The target is an FHA domain-containing protein from a Gammaproteobacteria bacterium.

Target sequence: MNEELKRIESRTYVIGREGHIYINDPTVSKQHAEIQVINGEIYLKDLNSTNGTYLVKNQRLVAFKEGYVQIKQAVVLGNRHYTIQQLLEIAGAFAA

Starting minibinder sequence: NELKDKLEYLESINEEDFEEDRFSIYIIVFIFILRMKKQFGADDKELDELLEELQEAFEDDEFSYETFKDFIEELRELYEKYSRSQ

Modelled complex:
Amino acid sequence: MNEELKRIESRTYVIGREGHIYINDPTVSKQHAEIQVINGEIYLKDLNSTNGTYLVKNQRLVAFKEGYVQIKQAVVLGNRHYTIQQLLEIAGAFAA
Amino acid sequence: NELKDKLEYLESINEEDFEEDRFSIYIIVFIFILRMKKQFGADDKELDELLEELQEAFEDDEFSYETFKDFIEELRELYEKYSRSQ
Repeated sequence: MNEELKRIESRTYVIGREGHIYINDPTVSKQHAEIQVINGEIYLKDLNSTNGTYLVKNQRLVAFKEGYVQIKQAVVLGNRHYTIQQLLEIAGAFAA
Repeated sequence: NELKDKLEYLESINEEDFEEDRFSIYIIVFIFILRMKKQFGADDKELDELLEELQEAFEDDEFSYETFKDFIEELRELYEKYSRSQ
């Protein structure tokens, strides 16, 4: 997985109802959060979303503003949950 | 009234649907409490305590359909109480 991630061009992916990573859920902001991939490192940032962004840590939901995350990290955006890997798959980041 | 509609949805969830998607329902209840806090006051101790109880229940593998219904009943009572104070 890390080897495939290193092959991703450095890009910013916006997550939301109007983002590169499209989520069709009214509890998710139009521009909810963003993922930056830089040399196999993943930086996640909440974009002042209405319902916030949360990490799943030890079965608890922990409020998150921004920081580096692992590809297997589960995140919550509104009523929806994904791993970072799933979000990047929706974006087509691994298709090349 | 988005809170009222969402609460009615949560009250309509049957045991079969709950058991099929327990984690998603946990998230929905979590976000609903946050939305109540935003609409009725960020410093509400009752909502803060309920949020912690919810997370403890899920963490301890005690988030059953019965405890879910108990949470929703308490949220209905708080919703009615806060709505009358508005």

None of the binders described here has been made or tested, and all structures and binding effects are predictions.

## Trial 1

Given E52R+E59Q, the binder will likely bind no differently from its parent, the best design so far. In the parent, E52 and E59 of helix 3 form salt bridges with target R60. R52 makes no steady contact, while Q59 still rests against target R60 and donates a hydrogen bond to the backbone of target N58. These salt bridges appear dispensable here, perhaps partly offset by the new bond. The starting design remains the parent.

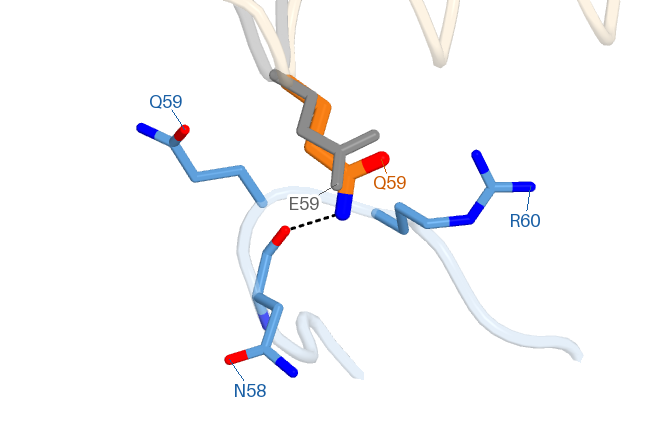
E59Q near target N58, Q59 and R60, with the old side chain gray, the new one orange and target residues blue. In every panel, a dashed line is a polar contact in that particular model; a bond that most other predictions lack is treated as absent in the text.

## Trial 2

With I28R+T67V, the predicted affinity stays about where it was. Position 28 in helix 2 lies against target N79 as either isoleucine or arginine, whose long aliphatic stem can plausibly supply similar packing. Position 67 in helix 4 has no steady contact in either form. Neither replacement is kept.

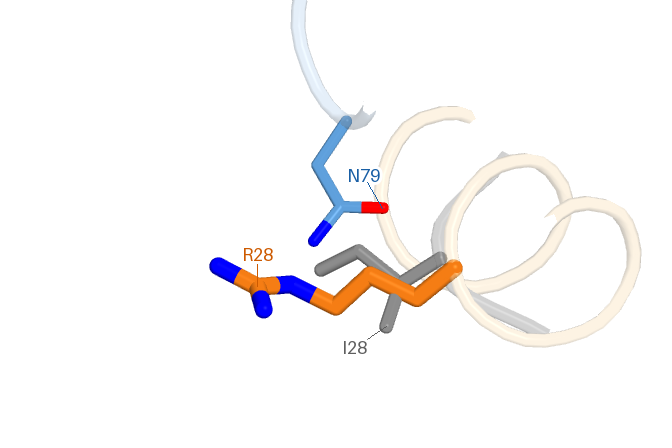
I28R beside target N79.

## Trial 3

On this prediction, E2M+A42E+E56D+F58Y would make binding stronger. In helix 3, E56 only grazes target R60, but the shorter D56 forms a salt bridge with it. Y58 keeps the aromatic packing of F58 on target Q59, and positions 2 and 42 remain outside the interface. A better-placed carboxylate is a plausible explanation, although it is not tested alone. All four replacements pass into the new parent.

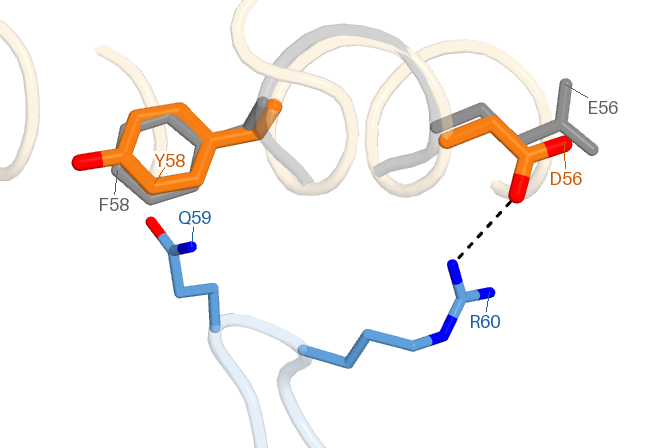
F58Y and E56D with target Q59 and R60.

## Trial 4

In the model, I28L+I31T appears to compromise binding. L28 still meets target N79. T31 hydrogen-bonds to that residue but gives up the packing of I31 on target N51 and G78, and binder R35 loses its hydrogen bond to target N51. A small polar side chain may be a poor substitute for isoleucine's bulk. The parent stands.

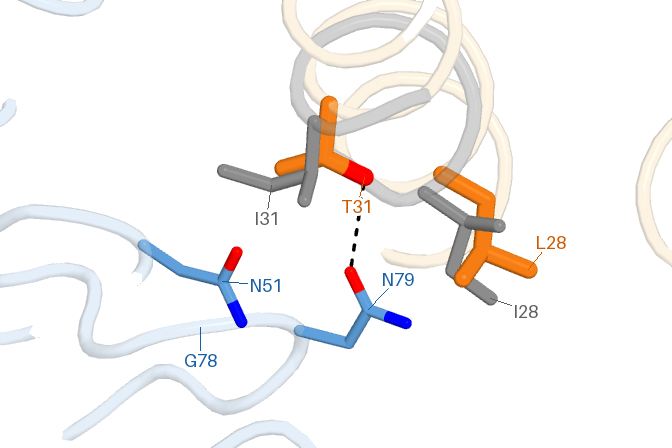
I31T and I28L with target N51, G78 and N79.

## Trial 5

F23W+I27L+I28V+E52M seems to diminish predicted affinity severely. No reliable complex is obtained, so only the old contacts can be read. F23 covers target V56 and H81, I27 fits against target V76, N79 and H81, and I28 adjoins target N79. Reshaping these helix 2 neighbors together may spoil a close fit, while M52 cannot pair electrostatically with target R60. The variant is discarded.

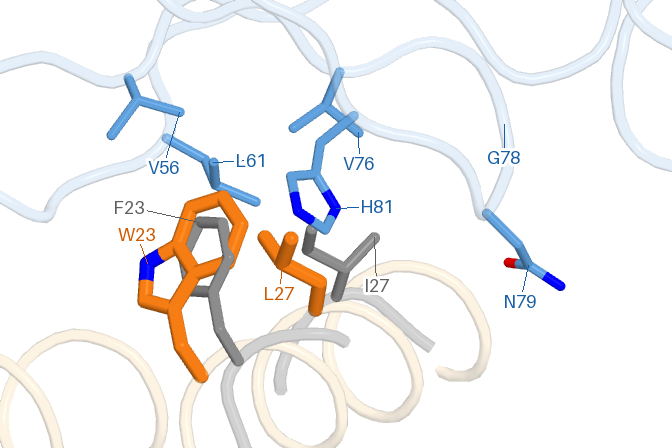
I27L and F23W with target V56, L61, V76, G78, N79 and H81.

## Trial 6

The change F23V+Y26H+I31T gives a much looser predicted hold on the target. V23 reaches target H81 but no longer V56. H26 scarcely meets target L61 and lacks the tyrosine's hydrogen bond to the target Q59 backbone. T31 bonds to target G78 and N79, yet binder R35 and Y58 lose their contacts with target N51 and Q59, respectively. The new hydrogen bonds seem unable to repay the lost nonpolar surface, and the parent is retained.

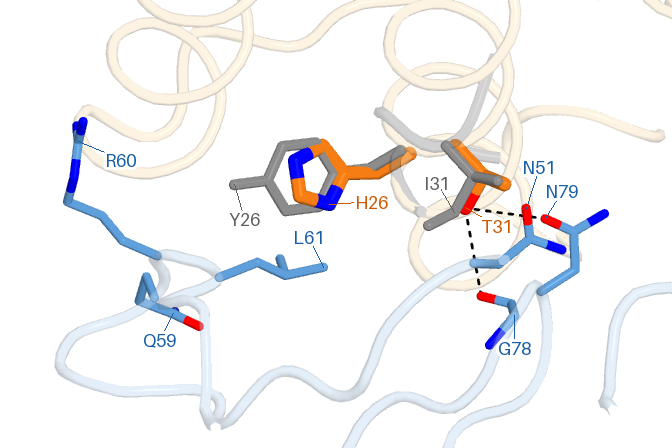
I31T and Y26H with target N51, Q59, R60, L61, G78 and N79.

## Trial 7

If given F23L+Q55M+E59I, the binder will likely bind far worse. The model cannot place it with confidence. In the parent, Q55 lies along target R60 and hydrogen-bonds to the target L61 backbone, a bond that methionine is ill suited to make. The aromatic ring at 23 and the charge at 59 also go, so the cause is unresolved. Nothing is carried forward.

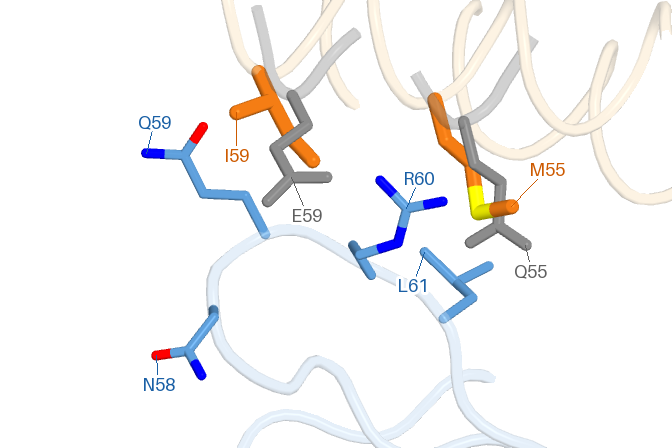
E59I and Q55M with target N58, Q59, R60 and L61.

## Trial 8

With S24E+S64T, the computed affinity rises. S24 in helix 2 hardly reaches target H81, whereas the longer glutamate hydrogen-bonds to it. Loop position 64 makes no steady contact before or after, so the added reach at 24 is the likelier explanation. This variant becomes the parent.

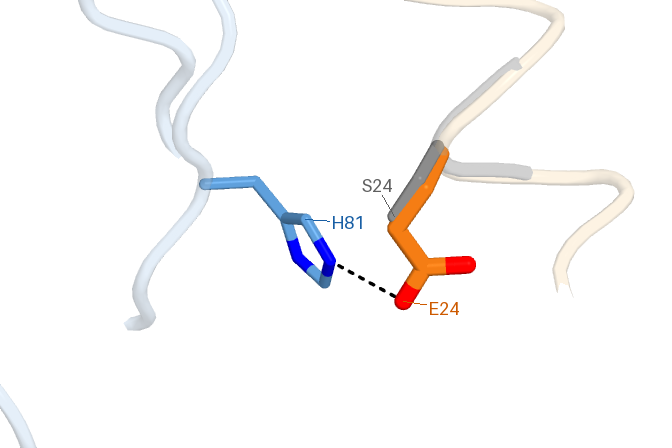
S24E beside target H81.

## Trial 9

On this prediction, F23E+F30Y+K38Q would make binding much weaker. The binder shifts, and E23 abandons target V56 and H81, consistent with a charge being unsuited to a largely nonpolar site. Y30 leaves target Y54 for R60 and bonds to the target L61 backbone, while Q38 lacks the lysine's bond to the target T50 backbone. Binder Y26 and I27 also lose packing, which new contacts from M2 and I31 apparently cannot offset. The parent is unchanged.

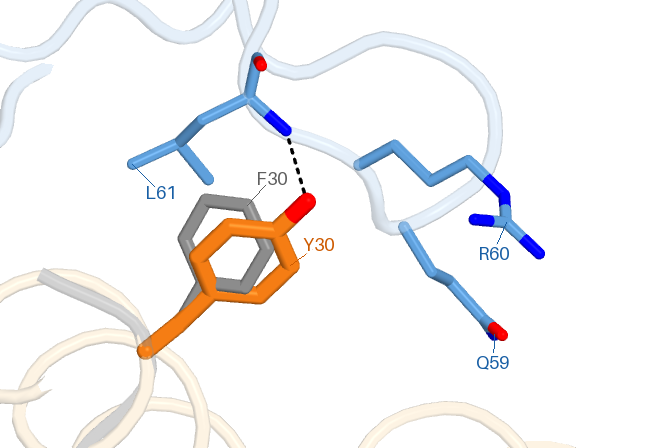
F30Y with target Q59, R60 and L61, the old binder laid onto the new pose.

## Trial 10

E20N+D21E+R35M+L54A appears to compromise binding in the model. Positions 20, 21 and 54 have no steady target contact, and position 35 only brushes target N51 in either form. Binder Y26 loses its bond to the target Q59 backbone, but the contacts do not clearly explain the decline. Removing a leucine from helix 3 might disturb the binder's own packing. The replacements are dropped.

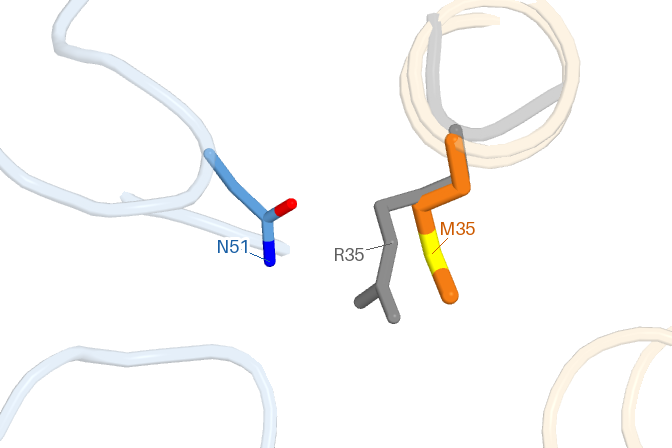
R35M near target N51.

## Trial 11

F30Y+Q55E+E59T seems to diminish predicted affinity sharply. No dependable pose emerges. F30 normally sits against target Y54 and L61, where an added hydroxyl may be hard to accommodate. E55 also lacks the amide donor with which glutamine can bond to the target L61 backbone, and T59 cannot form a salt bridge with target R60. The parent is kept.

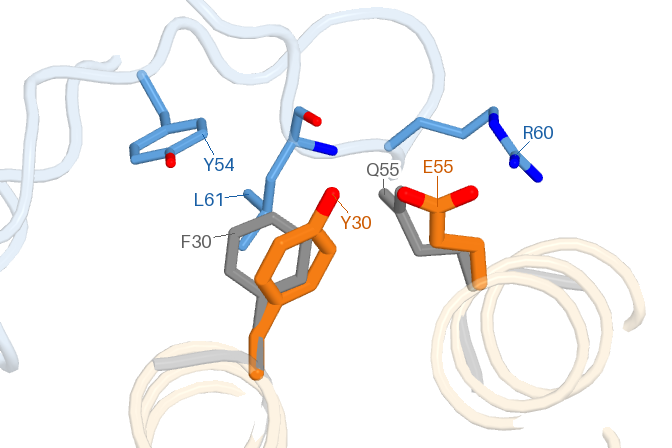
F30Y and Q55E with target Y54, R60 and L61, the variant laid onto the earlier design's pose.

## Trial 12

For Y26F+F30K, the predicted hold on the target is far looser. The binder's placement is uncertain. F26 retains a ring that could meet target L61, although it cannot bond to the target Q59 backbone. K30 substitutes a flexible, charged chain for the ring against target Y54 and L61, which is chemically the more disruptive change. The pair is rejected.

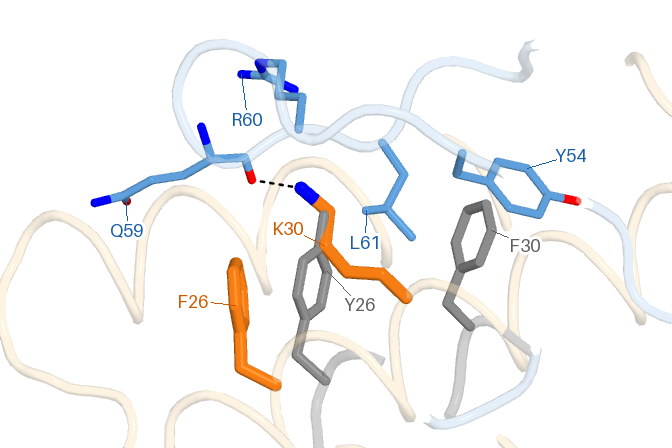
F30K and Y26F with target Y54, Q59, R60 and L61.

## Trial 13

Given Q55E+Y58E+E59I, the binder will likely bind much worse. The helix 3 contacts rearrange: E58 pairs with target R60, I59 moves to target Q59, and new backbone hydrogen bonds form with these target residues. However, the salt bridges of binder E52 and D56 disappear, as do the bonds from positions 55 and 26 to the target backbone. The placement of acidic groups seems to matter more than their abundance. The parent stays.

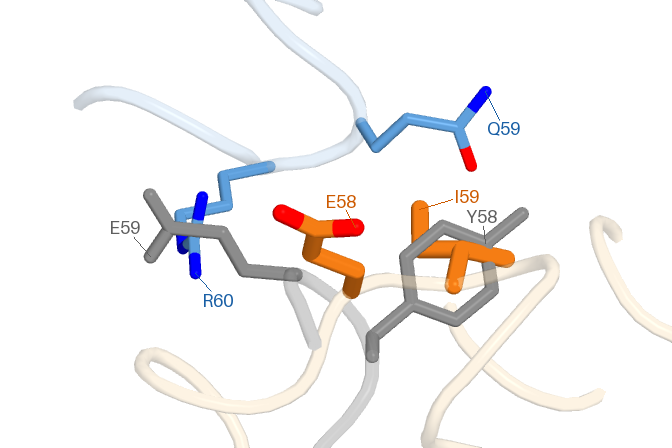
E59I and Y58E with target Q59 and R60, the old binder laid onto the new pose.

## Trial 14

With F30Y+E52K+E59R, the predicted affinity falls steeply. The model finds no credible arrangement. Positive charges replace glutamates facing target R60 and may repel it. Yet a basic residue at 52 was tolerated in trial 1, and F30Y has now accompanied several large losses, so the tyrosine is also suspect, though never isolated. None of these replacements is adopted.

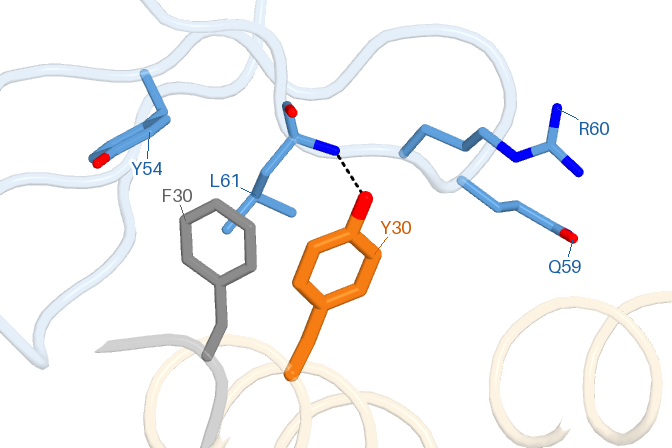
F30Y with target Y54, Q59, R60 and L61.

## Trial 15

On this prediction, I31G+L34Y+E52R+D56Y would make binding far weaker. The complex is not confidently modelled. Glycine removes the side chain that meets target N51 and G78 and may destabilize helix 2, while Y34 adds bulk beside target Y54. Target R60 also loses its acidic partners at 52 and 56. Any of these could contribute, and the parent is retained.

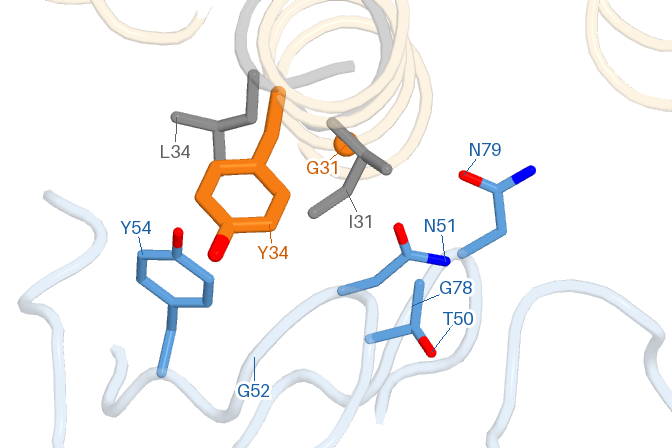
L34Y and I31G with target T50, N51, G52, Y54, G78 and N79.

## Trial 16

In the model, K6H+K38Y+D56E appears to compromise binding severely. Position 6 remains marginal to target N79. Y38 loses the lysine's hydrogen bond to the target T50 backbone, and E56 falls out of the salt bridge with target R60. Added packing of binder R35 on target N51 does not appear to compensate. The result agrees with trial 3 in suggesting aspartate at 56, although the loss of K38 may matter as much. The variant is set aside.

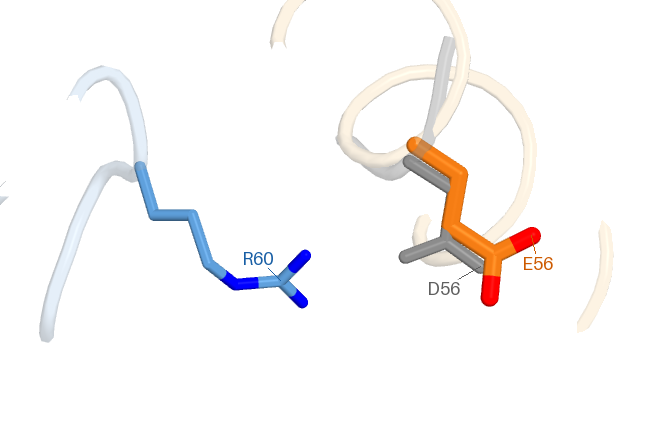
D56E beside target R60.

## Trial 17

E24R+F30A+I31H seems to diminish predicted affinity greatly. No trustworthy pose is found. The replacements remove the carboxylate bonded to target H81, strip the ring from target Y54 and L61, and put a polar ring where isoleucine meets target N51 and G78. Helix 2 probably loses much of its fit. The parent is unchanged.

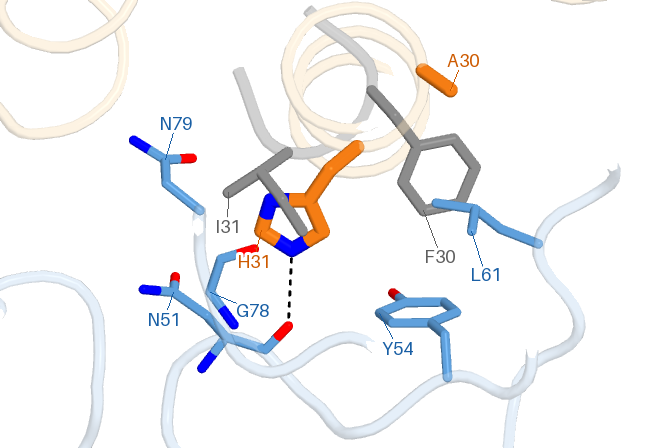
I31H and F30A with target N51, Y54, L61, G78 and N79.

## Trial 18

The change Y26F+L34K+E59A gives a tighter predicted hold on the target. F26 still rests on target L61, K34 lies against target Y54, presumably through its aliphatic stem, and A59 stays against target R60. The contacts do not explain the gain, since a hydrogen bond to the target Q59 backbone and a salt bridge with target R60 are lost. The tolerance of F26 here does point toward F30K as the problem in trial 12. All three replacements enter the new parent.

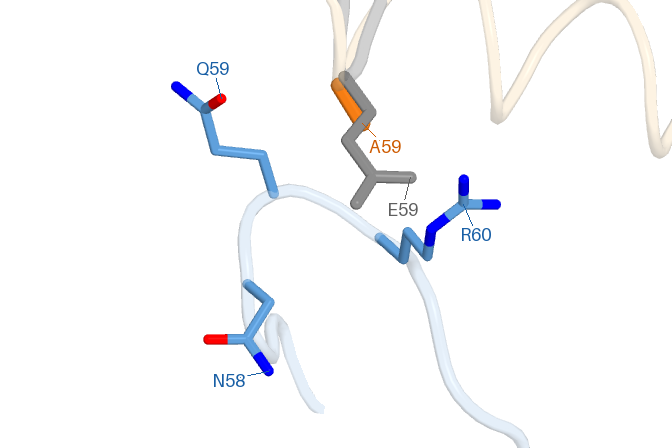
E59A with target N58, Q59 and R60.

## Trial 19

If given E8D+R35M+R84A, the binder will likely bind about as well as before. Positions 8 and 84 make no steady contact. M35 cannot keep the arginine's hydrogen bond to target N51, and binder E24 loses some packing on target H81, so both contacts appear expendable. This also suggests that R35M alone does not account for trial 10. The parent is retained.

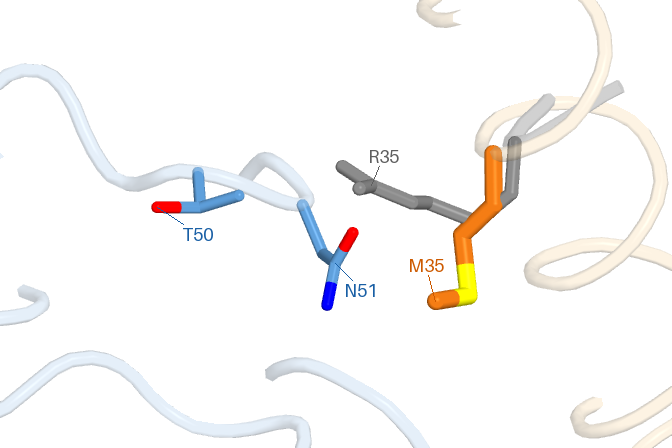
R35M with target T50 and N51.

## What the predictions favor

The best design is that of trial 18, which is predicted to bind far better than the start. It carries E2M+S24E+Y26F+L34K+A42E+E56D+F58Y+E59A+S64T.

Final sequence: NMLKDKLEYLESINEEDFEEDRFEIFIIVFIFIKRMKKQFGEDDKELDELLEELQDAYADDEFTYETFKDFIEELRELYEKYSRSQ

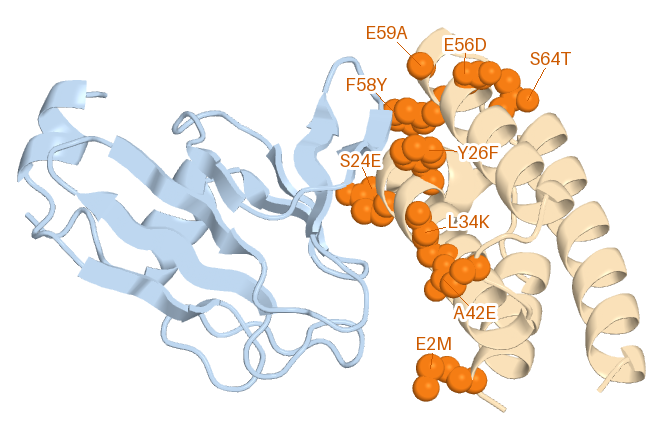
The final complex, with the target pale blue, the binder pale orange and side chains that differ from the start as orange spheres.

Because replacements were always made in groups, preferences at single positions are inferences. The predictions favor a nonpolar face on binder helix 2: F23 against target V56 and H81, I27 against target V76, N79 and H81, F30 against target Y54 and L61, and I31 against target N51 and G78. Position 26 suits an aromatic ring on target L61 and needs no hydroxyl, while positions 28 and 34 tolerate long basic side chains. Flanking this face, the favored polar contacts are E24 with target H81 and K38 with the target T50 backbone.

On helix 3, the predictions favor D56 paired with target R60, Q55 bonded to the target L61 backbone and an aromatic residue at 58 against target Q59. The charges at 52 and 59 appear less important, and alanine suffices at 59. The changes to avoid are shrinking, enlarging or adding polarity to the central side chains at 23, 30 and 31, and replacing Q55, D56 or K38. Every variant that does so is predicted to bind worse, even when it gains new hydrogen bonds.